The starting design is a 79-residue minibinder with three helices, and its target is a transcriptional regulator from Burkholderiaceae, or possibly one domain of that protein.

Target sequence: MAYFSALREVCYPESVLIFAPATHMTPDEFQTALDQLGWKQADFCRMAGVDKNTPSRWLKGTTPIPGWTPRFLGMALEIRRLATLIEPPKVV

Starting design: DEELIRRFRERLRRVYPYLEQLEQAFESGEDWDEGEEDTEELRQSIRRLRRIVRRALRNMTSEEDMRRYARELLDELAN

Co-folded model of the target and the binder:
Amino acid sequence: MAYFSALREVCYPESVLIFAPATHMTPDEFQTALDQLGWKQADFCRMAGVDKNTPSRWLKGTTPIPGWTPRFLGMALEIRRLATLIEPPKVV
Amino acid sequence: DEELIRRFRERLRRVYPYLEQLEQAFESGEDWDEGEEDTEELRQSIRRLRRIVRRALRNMTSEEDMRRYARELLDELAN
């Protein structure tokens, strides 16, 4: 509750906020997020449990991208950035 | 070291709302694609991730803790 108040403006530049708003994610935004994660469509399908053809339909615009997708991708991006923020002990 | 822990905690605070929203979406059926494959594995993964983040936000006091929690999160995301 109180913890999300501290997140408002703290900001994260571009790479984190592509999906912060509850607005519809565009096919371009979807593909960009996969590229940033290093995921192929198959990786996304495996992680999210969706049909292998689902990302293709989203990219063609045949079906709209559901609201959970940008939230899932935003979460995955934030977690990957945690790894770059803290280096494994072998570096220290 | 304290600055690194502070930054890590700040990022966890950004992740936590996403996890809550995803869990709420599972419960309400918001925007979930009907006719798609079973999302139970994703739901369980999200629950485990939220638990790790919550524990980290409450209990992390050292850089060792931070590294342990980060590894747990990365392992969950990778499978």
């Amino acid at each position: 509750m109180a913890y999300f108040s501290a997140l408002r403006e703290v900001c994260y530049p571009e790479s984190v906020l592509i999906f912060a708003p509850a607005t519809h994610m565009t096919p371009d935004e979807f593909q960009t997020a996969l590229d940033q994660l290093g995921w192929k469509q198959a990786d996304f399908c495996r992680m999210a449990g969706v049909d292998k053809n689902t990302p293709s339909r989203w990219l063609k615009g045949t079906t709209p991208i559901p609201g959970w997708t940008p939230r899932f991708l935003g979460m995955a991006l934030e977690i990957r950035r945690l790894a770059t923020l803290i280096e494994p002990p072998k570096v220290v | 070291d304290e600055e690194l822990i502070r930054r890590f905690r700040e990022r966890l605070r950004r992740v936590y709302p996403y996890l809550e929203q995803l869990e709420q979406a599972f419960e309400s059926g918001e925007d979930w694609d009907e006719g798609e494959e079973d999302t139970e594995e994703l739901r369980q993964s999200i629950r485990r991730l939220r638990r790790i983040v919550r524990r980290a936000l409450r209990n992390m006091t050292s850089e060792e803790d931070m590294r342990r929690y980060a590894r747990e999160l990365l392992d969950e995301l990778a499978n």

The binder lies along a largely hydrophobic stretch of target helix. From its first helix, L4 and F8 cover target L82, L85 and I86, R11 forms a salt bridge with target E78, and Y18, L19 and L22 rest against the region from target W68 to M75. The following loop passes target V50, D51 and W68. The second helix meets target A48, F72 and M75, and the third leans on target I79, A83 and I86.

All structures and binding outcomes here are predictions, with no measured affinity behind them. Each round alters the baseline, meaning the best design so far, and is compared with it.

Round 1 changes A to S at position 70, and the substitution is predicted to be neutral. In the third helix, binder A70 packs against target I86, while serine only grazes A83 and I86 and the pose shifts. This spot seems to tolerate a small polar side chain without profiting from it, so the starting design remains the baseline.

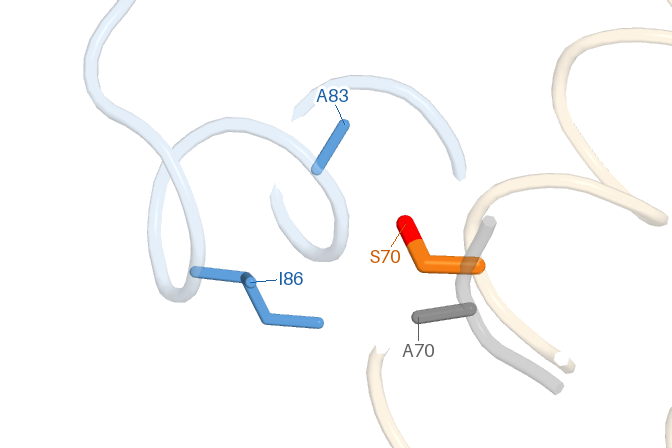
A to S at position 70 near target A83 and I86, with the old side chain gray, the new one orange and target residues blue. Throughout, dashed lines are the polar contacts of just the one model drawn; some don't hold up in repeat predictions, and the text doesn't count them.

Round 2 combines E to K at position 10 with E to L at position 20, and the pair ranks about level with the baseline. Neither first-helix position holds a steady contact with the target before or after, which may be why such large changes in charge matter so little. Neither is kept.

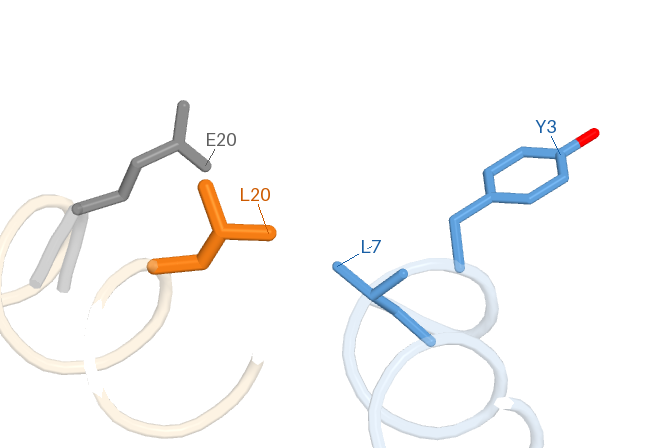
E to L at position 20, with target Y3 and L7.

In round 3, W to L at position 32 and L to F at position 42 are together computed to be neutral. Binder W32, in the loop, lies against target W68, and leucine gives up that contact. In the second helix, F42 keeps the hold of L42 on target A48 and F72 and also reaches W68. A loss and a gain may be cancelling, and the baseline stands.

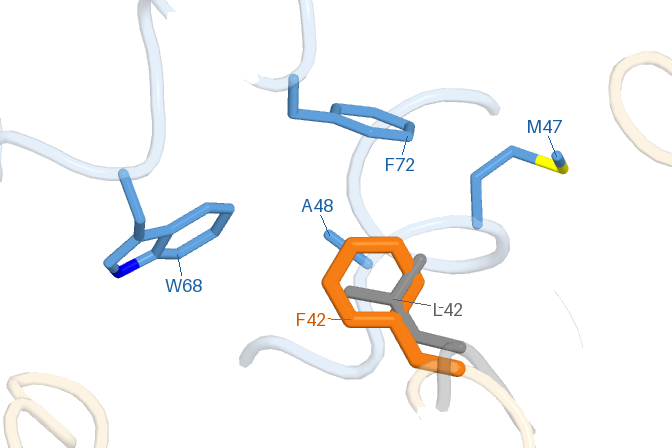
L to F at position 42, with target M47, A48, W68 and F72.

Round 4 makes L to F at position 73 and L to K at position 74, and the predicted effect is negative. In the third helix, binder L73 brushes target I79 and L82, while L74 sits on I79 and A83. The variant cannot be placed reliably, so its contacts are unknown. A charge on this nonpolar surface is a plausible cause, as is crowding by the ring, and both substitutions are dropped.

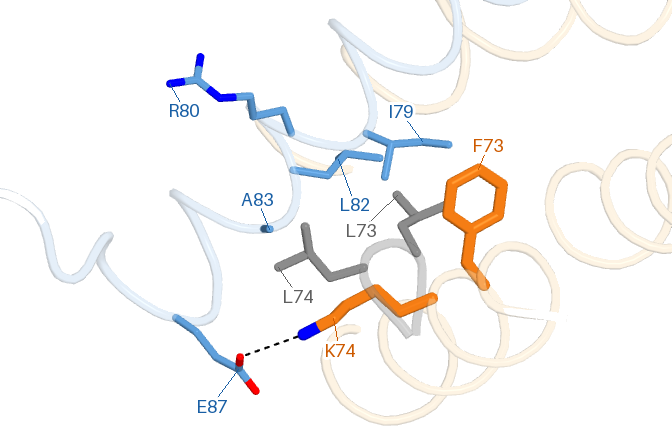
L to F at position 73 and L to K at position 74, with target I79, R80, L82, A83 and E87.

Round 5 pairs E to W at position 10 with R to Y at position 14, which is computed to be unfavorable. Binder E10 has no steady partner, and binder R14 lightly touches target E78. No dependable pose emerges for the variant. Losing a positive charge near E78 could matter, but the old contacts explain little, and the baseline is unchanged.

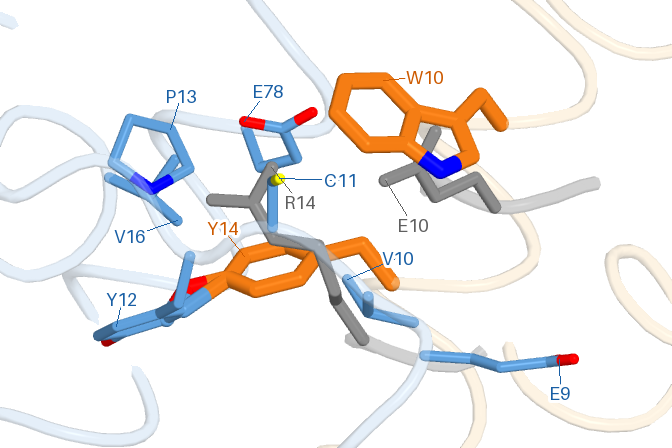
E to W at position 10 and R to Y at position 14, with target E9 through P13, V16 and E78.

Round 6 introduces A to M at position 25 and E to Q at position 37, and the result is predicted to be beneficial. Binder A25, in the first helix, hardly reaches target R71, whereas the longer methionine lies on G67 and W68. In the loop, binder E37 sits against target V50 and the like-charged D51. Uncharged glutamine instead hydrogen bonds to the backbone of target A48 and packs against G49, V50 and W68.

Binder E36 also gains a backbone hydrogen bond with target D51, although this brings its own negative charge close. Added nonpolar contact and a better polar fit may both contribute. The two substitutions enter the baseline together.

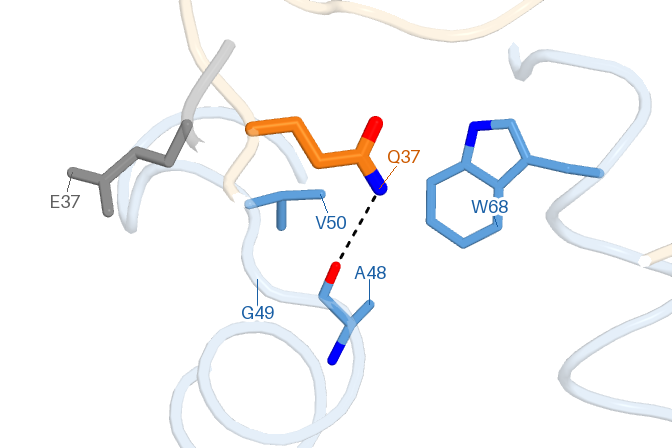
E to Q at position 37, with target A48, G49, V50 and W68 and the old binder laid onto the new pose.

Round 7 changes Y to D at position 18 and ranks lower. The first-helix tyrosine spreads across target F19, R71, G74 and M75, but aspartate reaches only M75. A short, charged side chain apparently cannot replace the broad surface of a ring, even with target R71 nearby. Y18 stays.

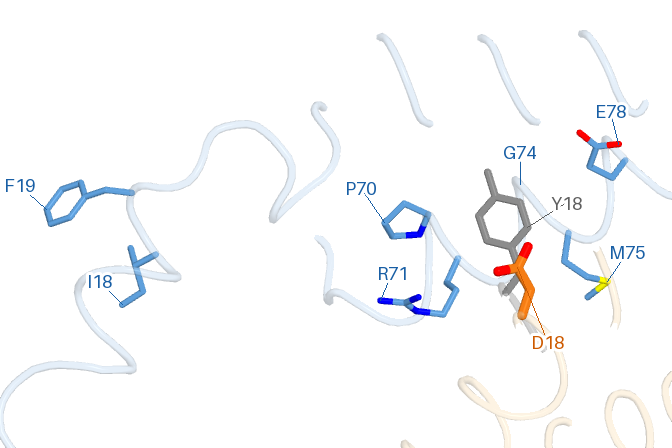
Y to D at position 18, with target I18, F19, P70, R71, G74, M75 and E78.

Round 8 tries L to K at position 22, and the predicted effect is strongly negative. Binder L22 nestles among target W68, R71 and F72, and with lysine there the complex has no trustworthy pose. Burying a charge against aromatic rings is probably costly, so the leucine is retained.

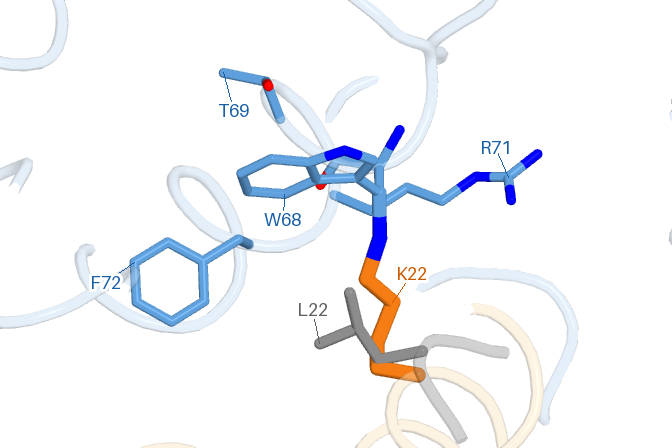
L to K at position 22, with target W68, T69, R71 and F72.

In round 9, E to Q at position 20 together with L to D at position 22 ranks far lower. Binder E20 only skims target R8, while L22 fills the site formed by target W68, R71 and F72. Again the pose is uncertain. Position 22 is the likelier cause, given round 8, and the site seems to reject charge of either sign. The baseline holds.

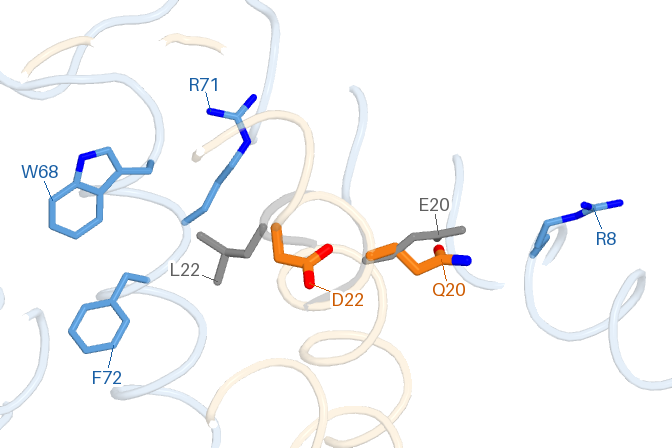
E to Q at position 20 and L to D at position 22, with target R8, W68, R71 and F72 and the variant laid onto the earlier design's pose.

Round 10 makes R to E at position 14 and E to H at position 36, a combination expected to hurt. Binder R14 now rests on target E78, so glutamate sets like charges side by side. In the loop, H36 touches target W68 and escapes the repulsion from D51, but loses the backbone hydrogen bond to it. The pose shifts, and binder Q37 loses its bond to target A48. Either substitution could be responsible, and neither is adopted.

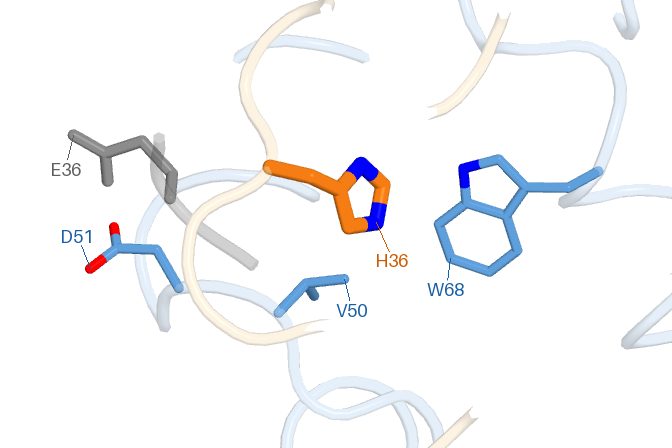
E to H at position 36, with target V50, D51 and W68.

Round 11, L to M at position 57, is predicted to be neutral. Neither side chain makes steady contact with the target from this second-helix position, and the two are chemically similar. The baseline keeps L57.

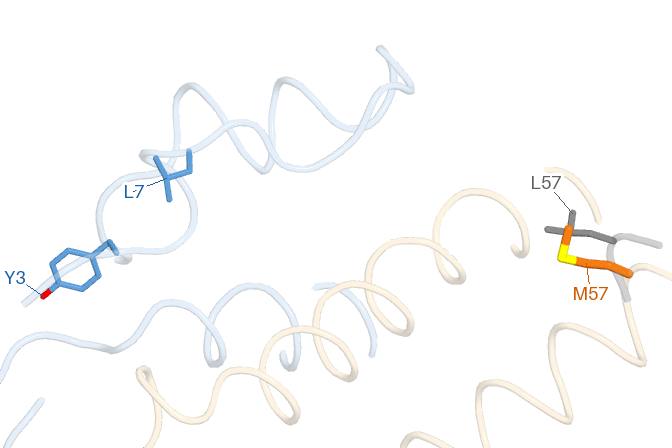
L to M at position 57, with target Y3 and L7.

Round 12 joins R to N at position 14 with I to P at position 46, and the variant ranks lower. Asparagine loses the contact of binder R14 with target E78, and proline loses the light touch of binder I46 on target M75. Proline may also distort the second helix, since it cannot donate a backbone hydrogen bond. Both are discarded. Each replacement of R14 has accompanied a predicted loss, though always alongside another substitution.

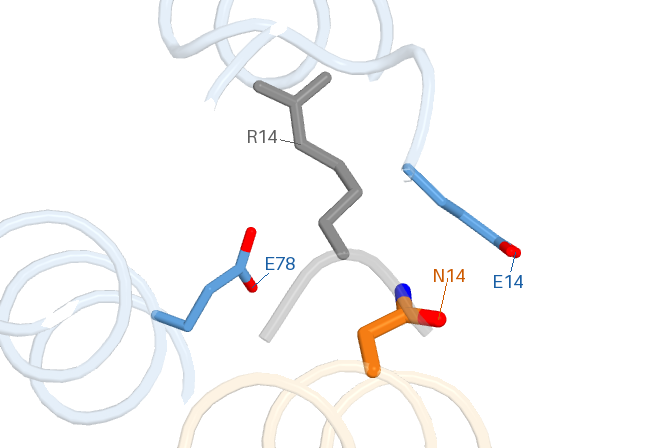
R to N at position 14, with target E14 and E78.

For round 13, M to Q at position 25 and L to F at position 57 are computed to be unfavorable. Binder Q25 still touches target W68 but loses the contact methionine makes with G67, while position 57 remains without a steady partner. A polar amide may suit this patch less well, although the larger F57 could also disturb the binder's fold. The baseline stays as it is.

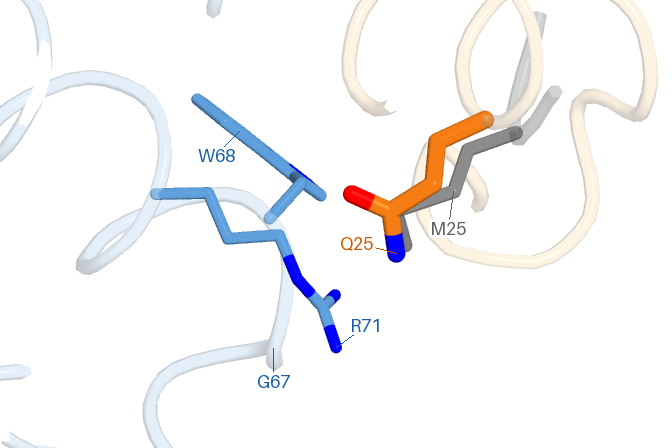
M to Q at position 25, with target G67, W68 and R71.

Round 14 combines P to S at position 17 with L to F at position 42, and the predicted effect is positive. As in round 3, binder F42 adds target W68 to its contacts with A48 and F72, but this time binder W32 is still present. Position 17 has no steady target contact either way, though removing proline may steady the first helix. Binder M25 also gains target R71, and binder L73 gains target I79. The credit cannot be divided, and both substitutions are carried forward.

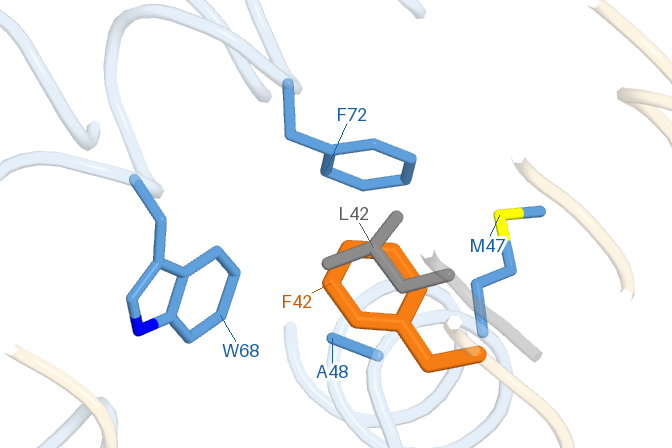
L to F at position 42, with target M47, A48, W68 and F72.

Round 15 changes F to V at position 42 and is expected to hurt. Valine keeps target A48 but falls short of W68 and F72. This single substitution suggests that the site needs a side chain large enough to reach the target's rings, and F42 remains.

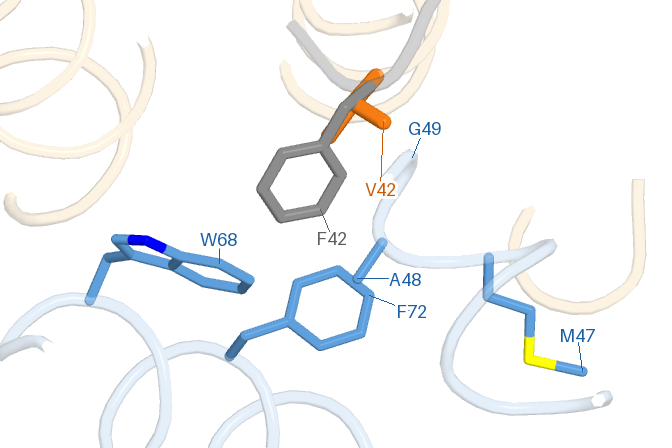
F to V at position 42, with target M47, A48, G49, W68 and F72.

Round 16, V to A at position 15, ranks higher. Binder V15 packs on target E78 and I79, whereas alanine only grazes M75, E78 and I79, so the contacts do not explain the gain. Alanine favors a helix more than branched valine does, and it may relieve crowding. A15 joins the baseline.

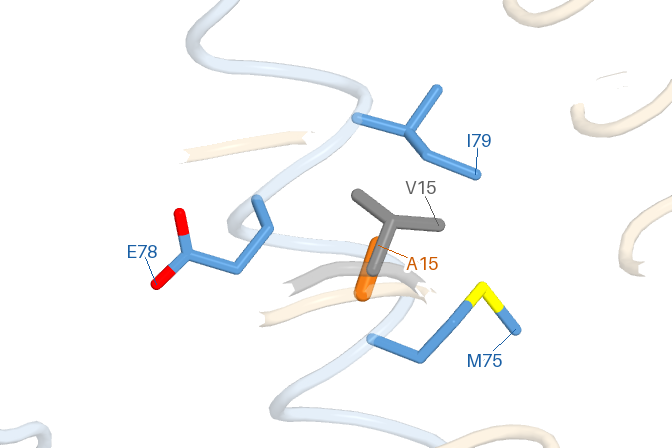
V to A at position 15, with target M75, E78 and I79.

Round 17 makes A to E at position 15 and A to I at position 70, which is predicted to be strongly deleterious. Binder A15 lies close to target M75, E78 and I79, and binder A70 sits on target I86. The variant yields no reliable pose. Both spots may lack room for more bulk, and glutamate would also bring a like charge toward E78. Both alanines are retained.

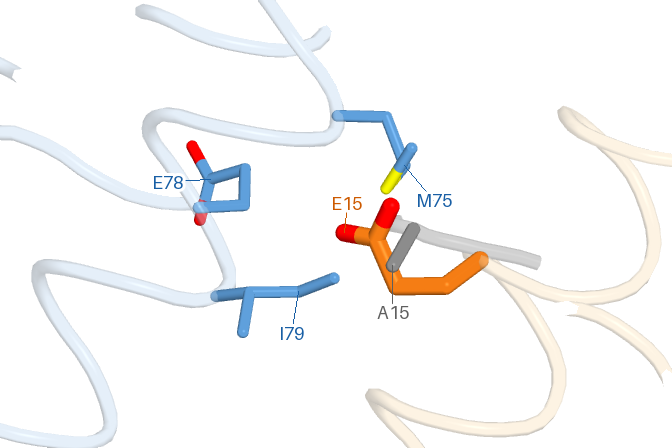
A to E at position 15, with target M75, E78 and I79.

In round 18, D to V at position 38 is computed to be neutral. The backbone hydrogen bond between binder D38 and target G49 disappears, as does that from binder Q37 to target A48. Meanwhile, binder E36 forms hydrogen bonds to target T54 and the backbone of D51. The loop seems to trade one arrangement for a comparable one, and the baseline keeps D38.

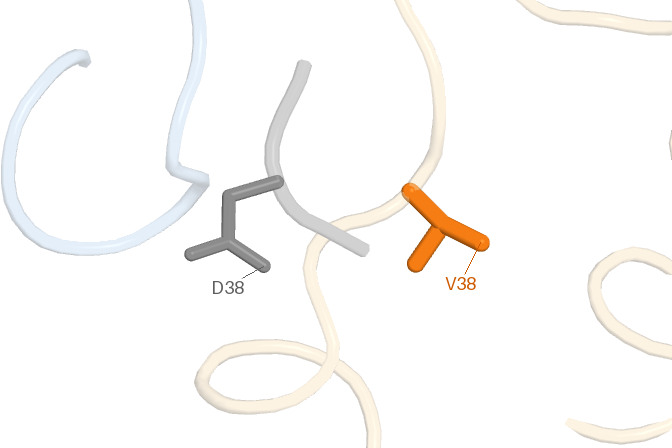
D to V at position 38, with the old binder laid onto the new pose and no target residue close enough to draw.

Round 19 pairs D to P at position 31 with A to G at position 70, and the predicted ranking is essentially unchanged. Proline gives up the loop contact of binder D31 with target P66 and its hydrogen bond to the backbone of G67. Glycine only brushes target I86. These contacts appear dispensable, but neither substitution is kept.

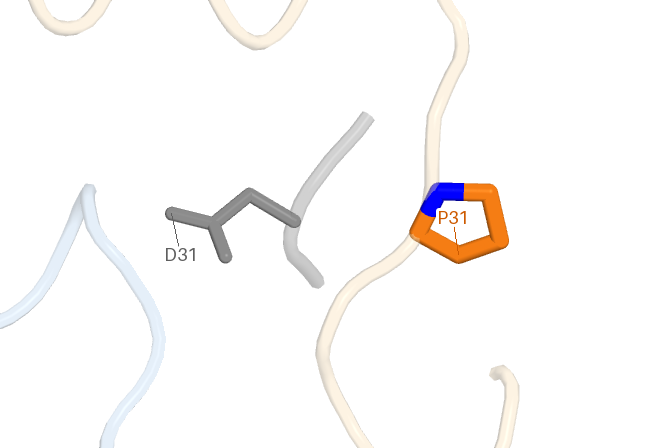
D to P at position 31, with the old binder laid onto the new pose and no target residue close enough to draw.

The best design overall is the baseline from round 16. It carries V to A at position 15, P to S at 17, A to M at 25, E to Q at 37 and L to F at 42. It ranks far higher than the start in predicted binding, and its interface is modelled with confidence.

Final design: DEELIRRFRERLRRAYSYLEQLEQMFESGEDWDEGEQDTEEFRQSIRRLRRIVRRALRNMTSEEDMRRYARELLDELAN

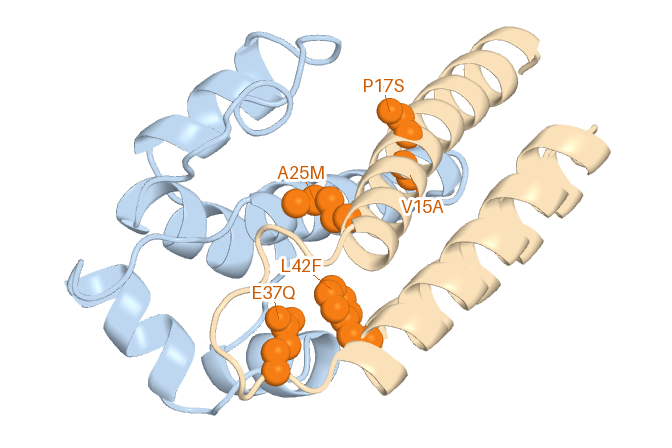
The whole final complex, with the target pale blue, the binder pale orange and side chains that differ from the start as orange spheres.

Against this target, the predictions favor generous nonpolar coverage of target W68, F72 and M75. The clearest support is for leucine at binder position 22, a ring at 18 and a large hydrophobic side chain such as phenylalanine at 42. Binder M25 and W32 add to that cover, while L4, F8, L74 and L77 extend the hydrophobic interface along the target helix. At the edges, the preferred design has binder R11 and R14 paired with target E78, and uncharged Q37 bonded to the backbone of target A48. Binder position 15 does best with alanine, and position 70 tolerates small side chains.

The predictions argue against charge at binder positions 18 and 22 and against shrinking position 42 to valine. With less certainty, because the substitutions came in pairs, they also discourage lysine at 74, proline at 46, added bulk at 15 or 70, and acidic side chains facing target E78.